The target is a PsbP C-terminal domain-containing protein from Weeksellaceae.

Target sequence: MKNICTFILFLLLFQNYSAQSSDSDFYSKDFKWTIKIPEGFEKVNNEEWAKMQGKGEDALEKTSGQKVINQAKIIFVVKSSNFNYLEANYQPFDPSVDGNYEETNKAVNDVLYQTFKDNMPGSKIDTVSTKEKINNLLFYKYVTKITMPNNMVMELQMYSRLFDKKEFTINIMFMDPKKGEEMINAWKASKFN

Starting minibinder: MARSRKVFYQLMFMLWSFLDDDDDDDDVRELFRDILRALLSFLGGRDDVDDFLDVFESIARER

Here is the predicted structure of the unmutated complex.
């Protein structure tokens, strides 16, 4: 009896230890996507974040007088204090209705650049558009770097890919280059399977 | 169509999540307000950041 109790206690400790080590991973069933939460980052609850976005959409409708149509769905959000953020989301995209995906991606990037350039004349806006393989999958990559007159810098890296009729997007925003590298590394080490 | 608006919405909500903190640096807050104003200019043809923030804060407090 004592040996059985000792064995059961060991199994319980083993199960708890395994559960603790798996708490740092996030899995999306829709994309078969796994990412580790970077150390020092907090995962934001998806339902809480979506509720906040709904309130933001309501405010935008009230102040603009236009209906907001946002089909994006949140997959994963992590934040660290001092302005470091990683978001994964998706939205529907059907090339037979919405047009060519590459051309649409370029058009979105061009509009974003022009919006910053036109509305932030005191800041330097640098952008790079390229393609990058992440886990043998080709992603469009768009990097925006905003430099203020006091040399404060914010960087936004956007990665996007069409998975059938769903556009998967990673948005990485940072002001701390070390935190930015941690998020980028977590993203690049993530797996689709 | 609305594809470019997704990026603007998500960036707006991201920026708001940091403006809601009691983070301290006036220069950072000014940068984020400038970015938010730029995004609002595209989305609604208005650039009144204070009006948006007043309405948004009111709605957020309803809970």
């Amino acid at each position: 009896m004592k040996n059985i109790c000792t064995f059961i206690l060991f199994l319980l400790l083993f199960q708890n230890y395994s559960a603790q080590s798996s708490d740092s991973d996030f899995y999306s069933k829709d994309f078969k996507w796994t990412i580790k939460i970077p150390e020092g980052f907090e995962k934001v609850n998806n339902e809480e974040w979506a509720k906040m976005q709904g309130k933001g959409e309501d405010a935008l409708e009230k102040t603009s007088g236009q209906k907001v149509i946002n089909q994006a769905k949140i997959i994963f959000v992590v934040k660290s204090s001092n302005f470091n953020y990683l978001e994964a989301n998706y939205q529907p995209f059907d090339p037979s209705v919405d047009g060519n995906y590459e051309e649409t991606n370029k058009a979105v990037n061009d509009v974003l650049y022009q919006t910053f350039k036109d509305n932030m004349p005191g800041s330097k806006i640098d952008t790079v558009s390229t393609k990058e393989k992440i886990n043998n999958l080709l992603f469009y990559k768009y990097v925006t770097k905003i430099t203020m007159p006091n040399n404060m810098v914010m960087e936004l890296q956007m990665y996007s890919r069409l998975f059938d009729k769903k556009e998967f997007t990673i948005n990485i925003m940072f002001m701390d280059p070390k935190k930015g590298e941690e998020m980028i590394n977590a993203w690049k080490a993530s797996k689709f399977n | 169509m609305a594809r470019s608006r997704k990026v603007f919405y998500q960036l707006m909500f991201m920026l708001w999540s940091f403006l809601d903190d009691d983070d301290d640096d006036d220069d950072v807050r000014e940068l984020f307000r400038d970015i938010l104003r730029a995004l609002l200019s595209f989305l609604g043809g208005r650039d009144d950041v204070d009006d948006f923030l007043d309405v948004f804060e009111s709605i957020a407090r309803e809970r």

All structures and binding changes here come from a structure prediction model, and none was measured in the lab.

What happens when the binder takes Y9→K and F13→D in its first helix, plus G45→L in a loop?

Prediction: The modelled interaction gets stronger, and the pose shifts. Y9 lay against the target's L60, V68 and N70, whereas K9 forms a salt bridge with E87. F13 touched the target's Q53, G56 and E57, whereas D13 hydrogen-bonds to N171 and, through its backbone, to Y85, despite sitting near the like-charged E87. L45 adds a contact with the target's S64. No mutation can be credited alone, and all three enter the baseline, the best design so far.

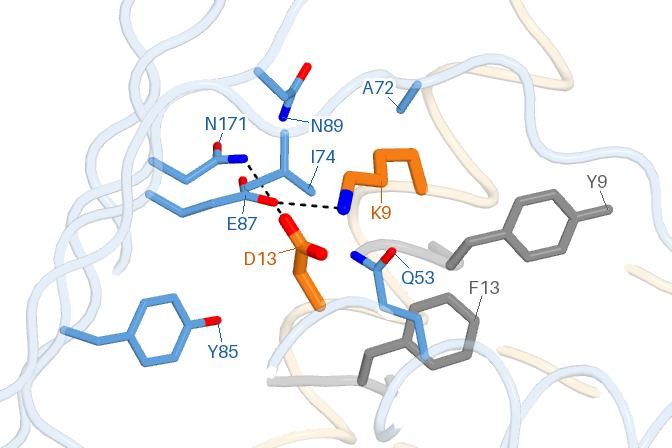
Y9→K and F13→D near the target's Y85, E87 and N171, with old side chains gray, new ones orange and target residues blue. In every panel, a dashed line is a polar contact in that particular model; some don't hold up in repeat predictions, and the text doesn't count them.

How does the baseline respond to Q10→Y, L11→I and F52→I?

Prediction: The modelled interface deteriorates sharply. Y10 lacks the hydrogen bond that Q10 made to the target's N171. I11 leaves the target's hydrophobic L112 and F116 and only grazes L60, while I52, in the third helix, loses S64. Any of these losses could contribute, and the baseline stays.

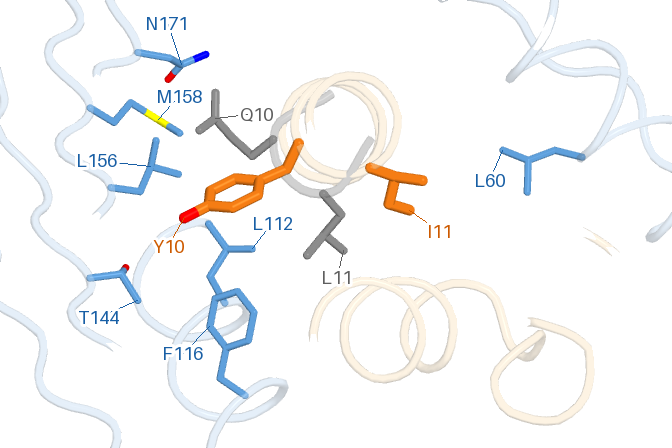
Q10→Y and L11→I with the target's L60, L112, F116 and N171.

What does F18→H do in the first helix?

Prediction: It scores below the baseline. F18 rests against the target's F83, but H18 finds no steady partner. The more polar ring is probably a poorer match for that aromatic neighbour.

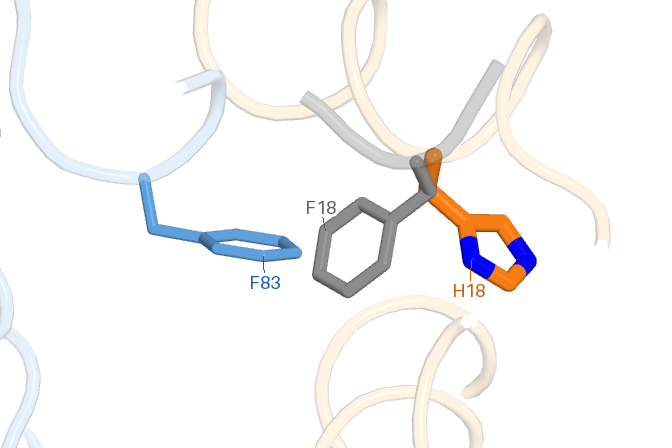
F18→H beside the target's F83.

How do M14→Q, W16→I and F52→L fare together?

Prediction: They are strongly disfavored by the calculation. In the baseline, M14 meets the target's F116 and L156, W16 meets W49, M52 and Q53, and F52 meets L60, T63 and S64. The model cannot place the variant reliably, so new contacts are unknown. Putting polar glutamine on a hydrophobic patch is one possible cause.

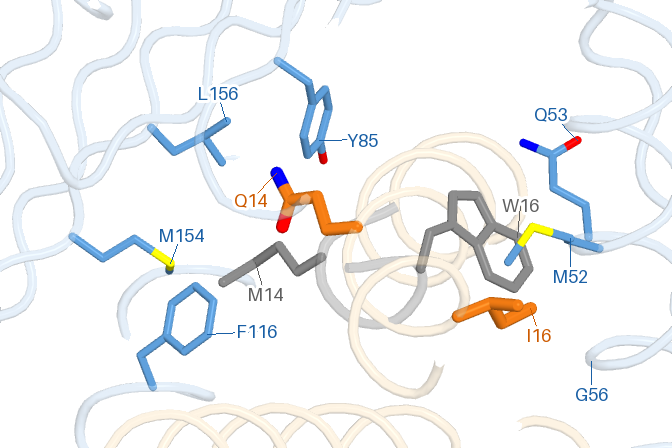
W16→I and M14→Q with the target's M52, Q53, F116 and L156.

What about V7→A alone, early in the first helix?

Prediction: The modelled interaction gets much weaker. V7 nestles against the target's V108, V111 and L112, while alanine reaches only L112. Valine's extra methyl groups apparently fill important hydrophobic space.

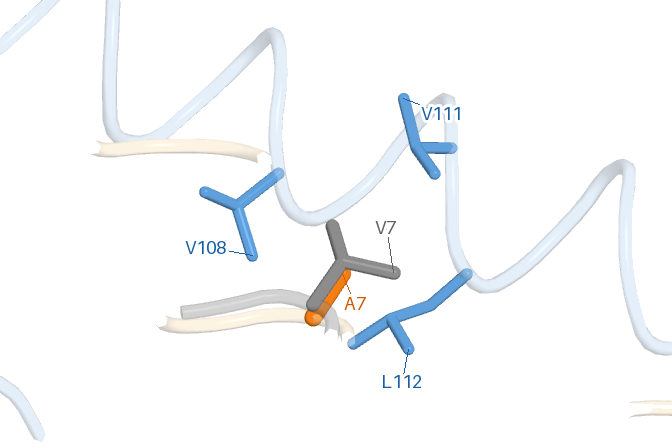
V7→A against the target's V108, V111 and L112.

What comes of K9→N, D13→N and R63→A?

Prediction: The variant scores about level with the baseline, which is retained. N9 trades the salt bridge to the target's E87 for hydrogen bonds to N70 and N89. N13 hydrogen-bonds to E87, removing a like-charge pairing, but loses N171. The binder's terminal residue hardly meets the target either way. Neutral hydrogen bonds seem able to replace the charged arrangement.

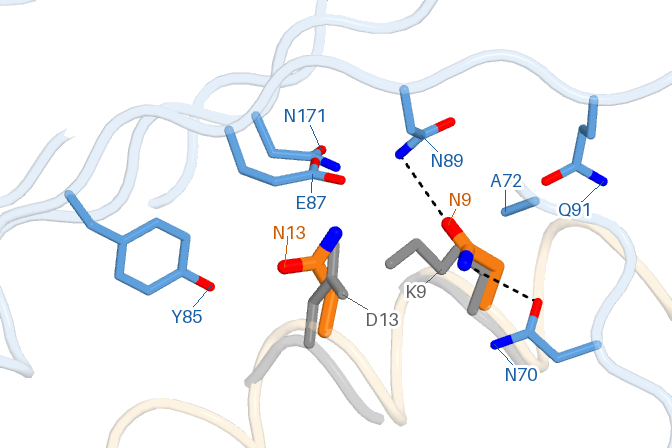
K9→N and D13→N near the target's N70, E87, N89 and N171.

Where do K6→I, L11→V and F52→L leave the design?

Prediction: It falls far below the baseline, with no dependable pose. K6 had a salt bridge to the target's E167 and hydrogen bonds to S160 and T169, which an isoleucine side chain cannot supply. The hydrophobic side chains at binder positions 11 and 52 also shrink, so the cause remains unresolved.

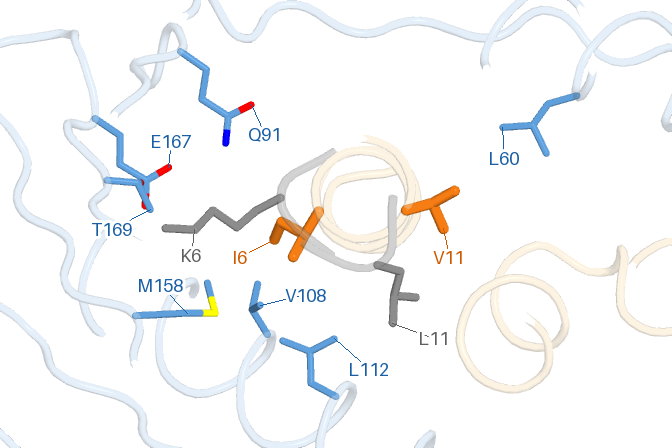
K6→I and L11→V with the target's L112, E167 and T169.

What is the effect of W16→V by itself?

Prediction: The modelled interface is about as good, and the baseline keeps W16. Valine touches the same target residues, W49, M52 and Q53, suggesting that the large ring is dispensable.

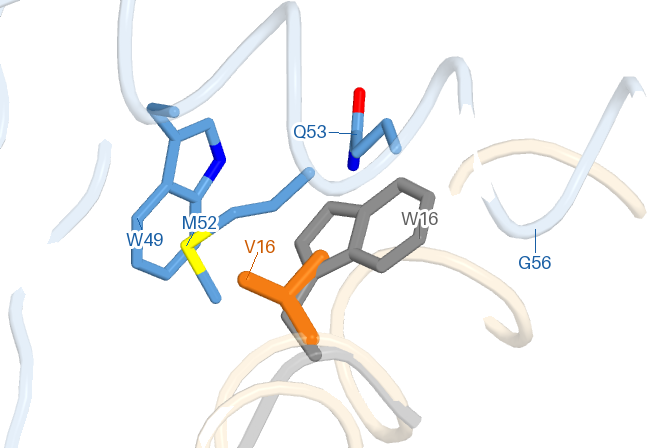
W16→V beside the target's W49, M52 and Q53.

How does the model treat K6→E, D27→E and F52→M?

Prediction: The modelled interaction weakens greatly. E6 loses lysine's bonds to the target's S160, E167 and T169 and merely brushes I69, Q71 and Q91, plausibly because E167 repels it. The salt bridge from the binder's K9 also disappears. E27, in the second helix, still hydrogen-bonds to the target's N150, and M52 of the binder still touches L60 and T63. The charge reversal is the likeliest cause, though it is not isolated.

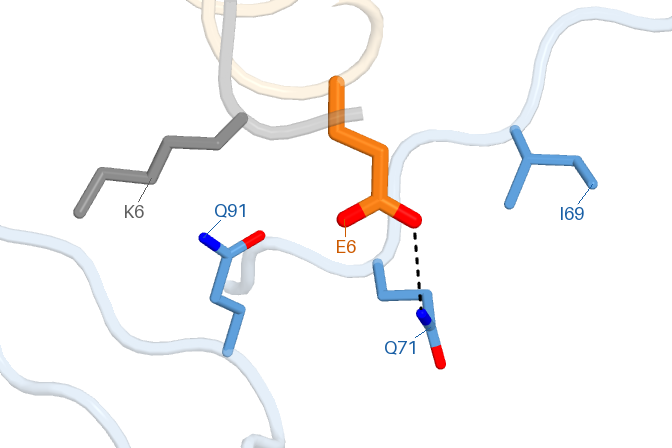
K6→E near the target's I69, Q71 and Q91, with the old binder laid onto the new pose.

What does V28→F do in the second helix?

Prediction: The calculation disfavors it. Valine touches the target's F83, and phenylalanine extends to M152 and M175 as well, while the binder's D27 loses some contact with N150. The added contacts do not explain the decline, although the ring may crowd its neighbours.

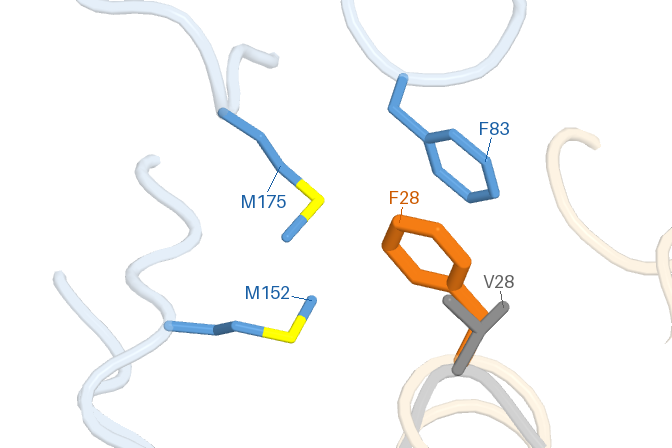
V28→F with the target's F83, M152 and M175.

And the combination W16→S, D20→Y and R63→I?

Prediction: The modelled interaction is roughly unchanged, so none is adopted. S16 still touches the target's W49 and hydrogen-bonds to Q53. Y20 gives up a salt bridge to the target's K79 and a backbone hydrogen bond to N82, leaning on M52 instead. I63 settles against the target's K55. Gains and losses may cancel.

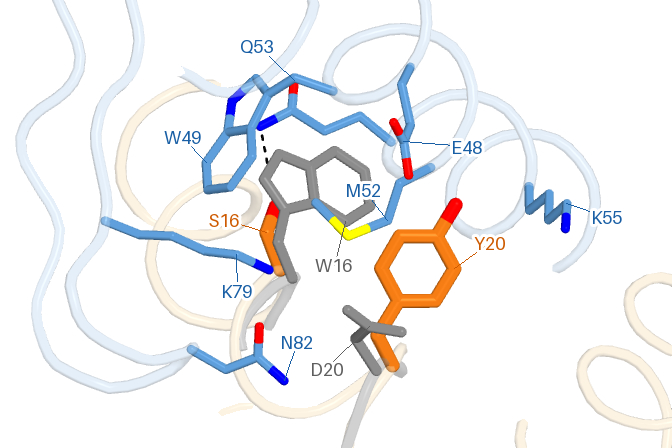
W16→S and D20→Y near the target's W49, M52, Q53, K79 and N82.

What follows from F8→L, M12→L and D13→F, all in the first helix?

Prediction: The design roughly ties with the baseline, which stands. L8 exchanges the target's L60 for N70, and L12 spreads from G56 to Q53, E57 and N70. F13 loses the hydrogen bond to the target's N171 but lies along Y85, E87 and M173. The binder's V7 slips off V108 and V111, perhaps offsetting the new packing.

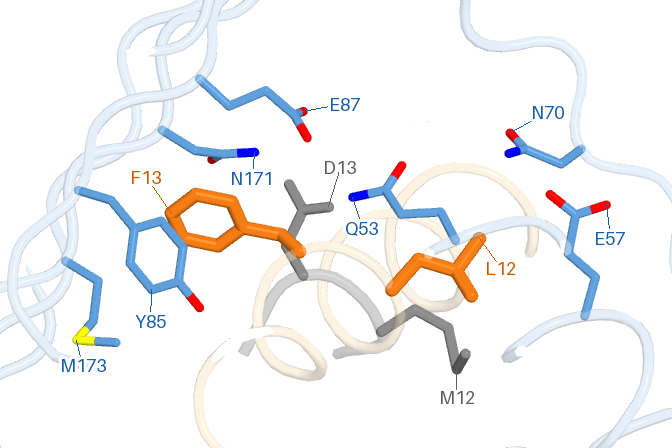
D13→F and M12→L with the target's Q53, E57, Y85, E87 and M173.

How do R5→E, W16→L and L31→F compare with the baseline?

Prediction: They score far below it. Like R5, E5 hydrogen-bonds to the target's Q71, and it adds bonds to the backbone there. L16 keeps tryptophan's partners, while F31, in the second helix, adds the target's M120 and I146. These contacts offer no clear explanation, though a negative charge near the target's D98 could be costly.

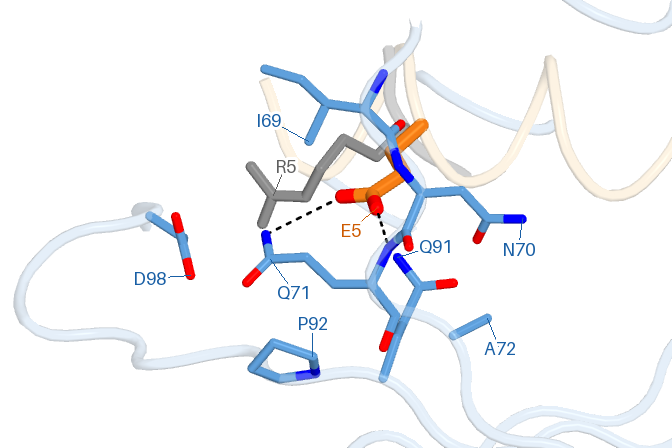
R5→E near the target's N70, Q71 and D98.

What does D20→N change at the end of the first helix?

Prediction: The modelled interface improves, and N20 joins the baseline. The salt bridge to the target's K79 goes, but the backbone hydrogen bond to N82 remains and a contact with M52 appears. The binder's M14 also gains M154, and W16 trades Q53 for Y85. Y20 reached the target's M52 too but lost the N82 bond, so having both may be what helps.

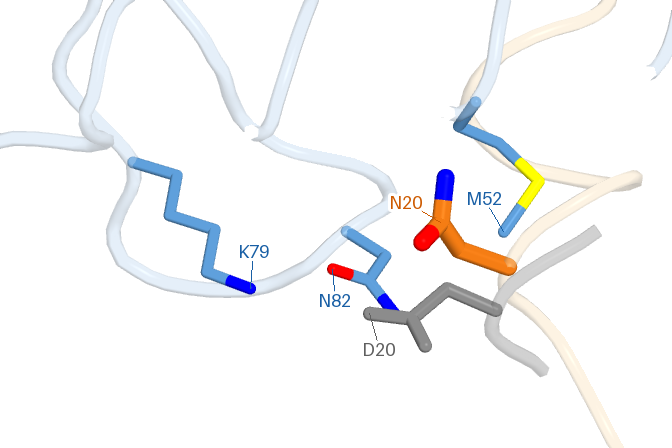
D20→N with the target's M52, K79 and N82.

How does S17→F fare on this baseline?

Prediction: The modelled interaction becomes much weaker. S17 hydrogen-bonds to the backbone of the target's N82 and touches F83. F17 retains a backbone bond to N82 but leaves F83 for W49, K79 and Y85, while the binder's W16 loses N82 and Y85. The ring probably displaces a close fit.

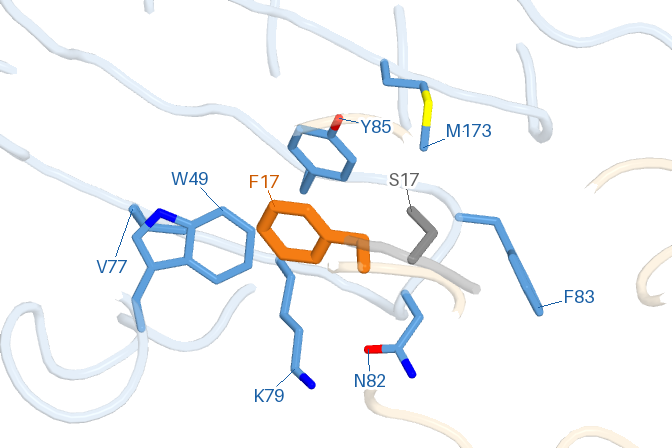
S17→F among the target's W49, K79, N82, F83 and Y85.

What about S17→M with D34→Q and I59→K?

Prediction: This set is heavily disfavored by the calculation. M17 touches the target's N82 and M173 without serine's hydrogen bond. Q34 keeps the target's M120, while K59, in the third helix, loses A59 and K62. Bulk at binder position 17 is again a suspect, though the other mutations may share the cost.

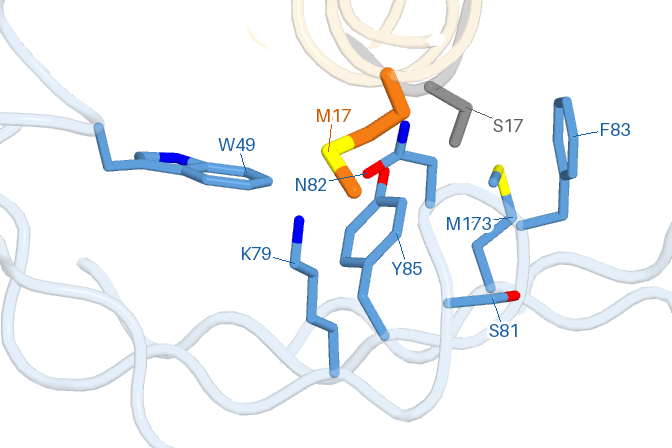
S17→M near the target's N82, F83 and M173.

What does D34→M do in the second helix?

Prediction: The modelled interface neither improves nor deteriorates appreciably, so D34 stays. Methionine keeps the target's M120 and adds M148, a reasonable hydrophobic match that brings no evident benefit.

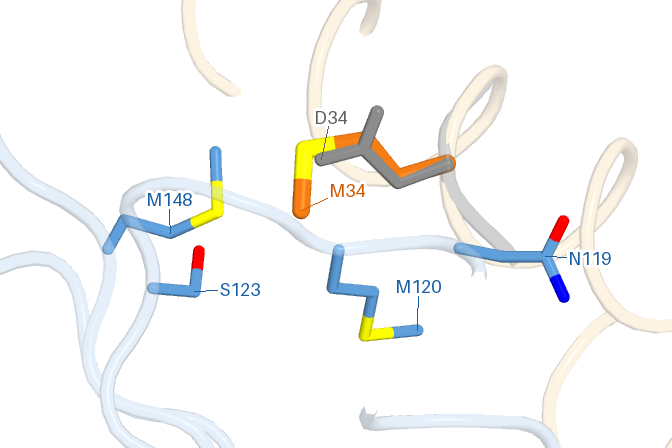
D34→M beside the target's M120 and M148.

The best design overall carries Y9→K, F13→D, D20→N and G45→L. It scores far above the start, with a confidently predicted interface.

Final minibinder: MARSRKVFKQLMDMLWSFLNDDDDDDDVRELFRDILRALLSFLGLRDDVDDFLDVFESIARER

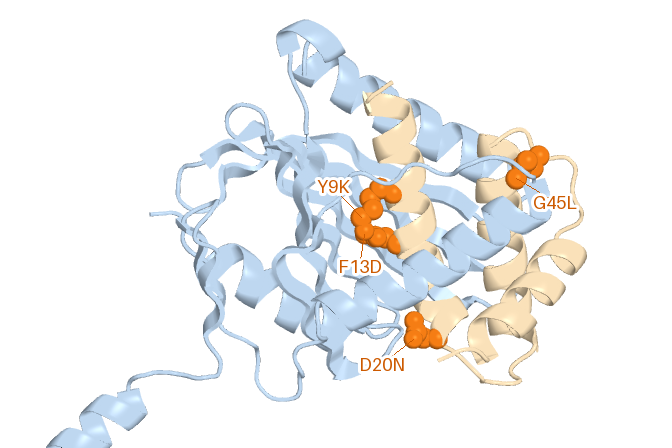
The final complex, with the target pale blue, the binder pale orange and side chains that differ from the start as orange spheres.

For this target, the predictions favor a first helix that combines snug hydrophobic packing with well-placed polar groups. Single mutations support valine at binder position 7 against the target's V108, V111 and L112, phenylalanine at 18 against F83, and small serine at 17 and neutral asparagine at 20 beside N82. Combined trials suggest, less certainly, keeping the binder's K6 by the target's E167, Q10 by N171, L11 and M14 on the patch around F116, and F52 against L60.

Binder positions 9, 13, 16, 34 and 63 appear more forgiving. The predictions argue against shrinking position 7, making 18 more polar, enlarging 17 or 28 and, more tentatively, placing negative charge at 5 or 6.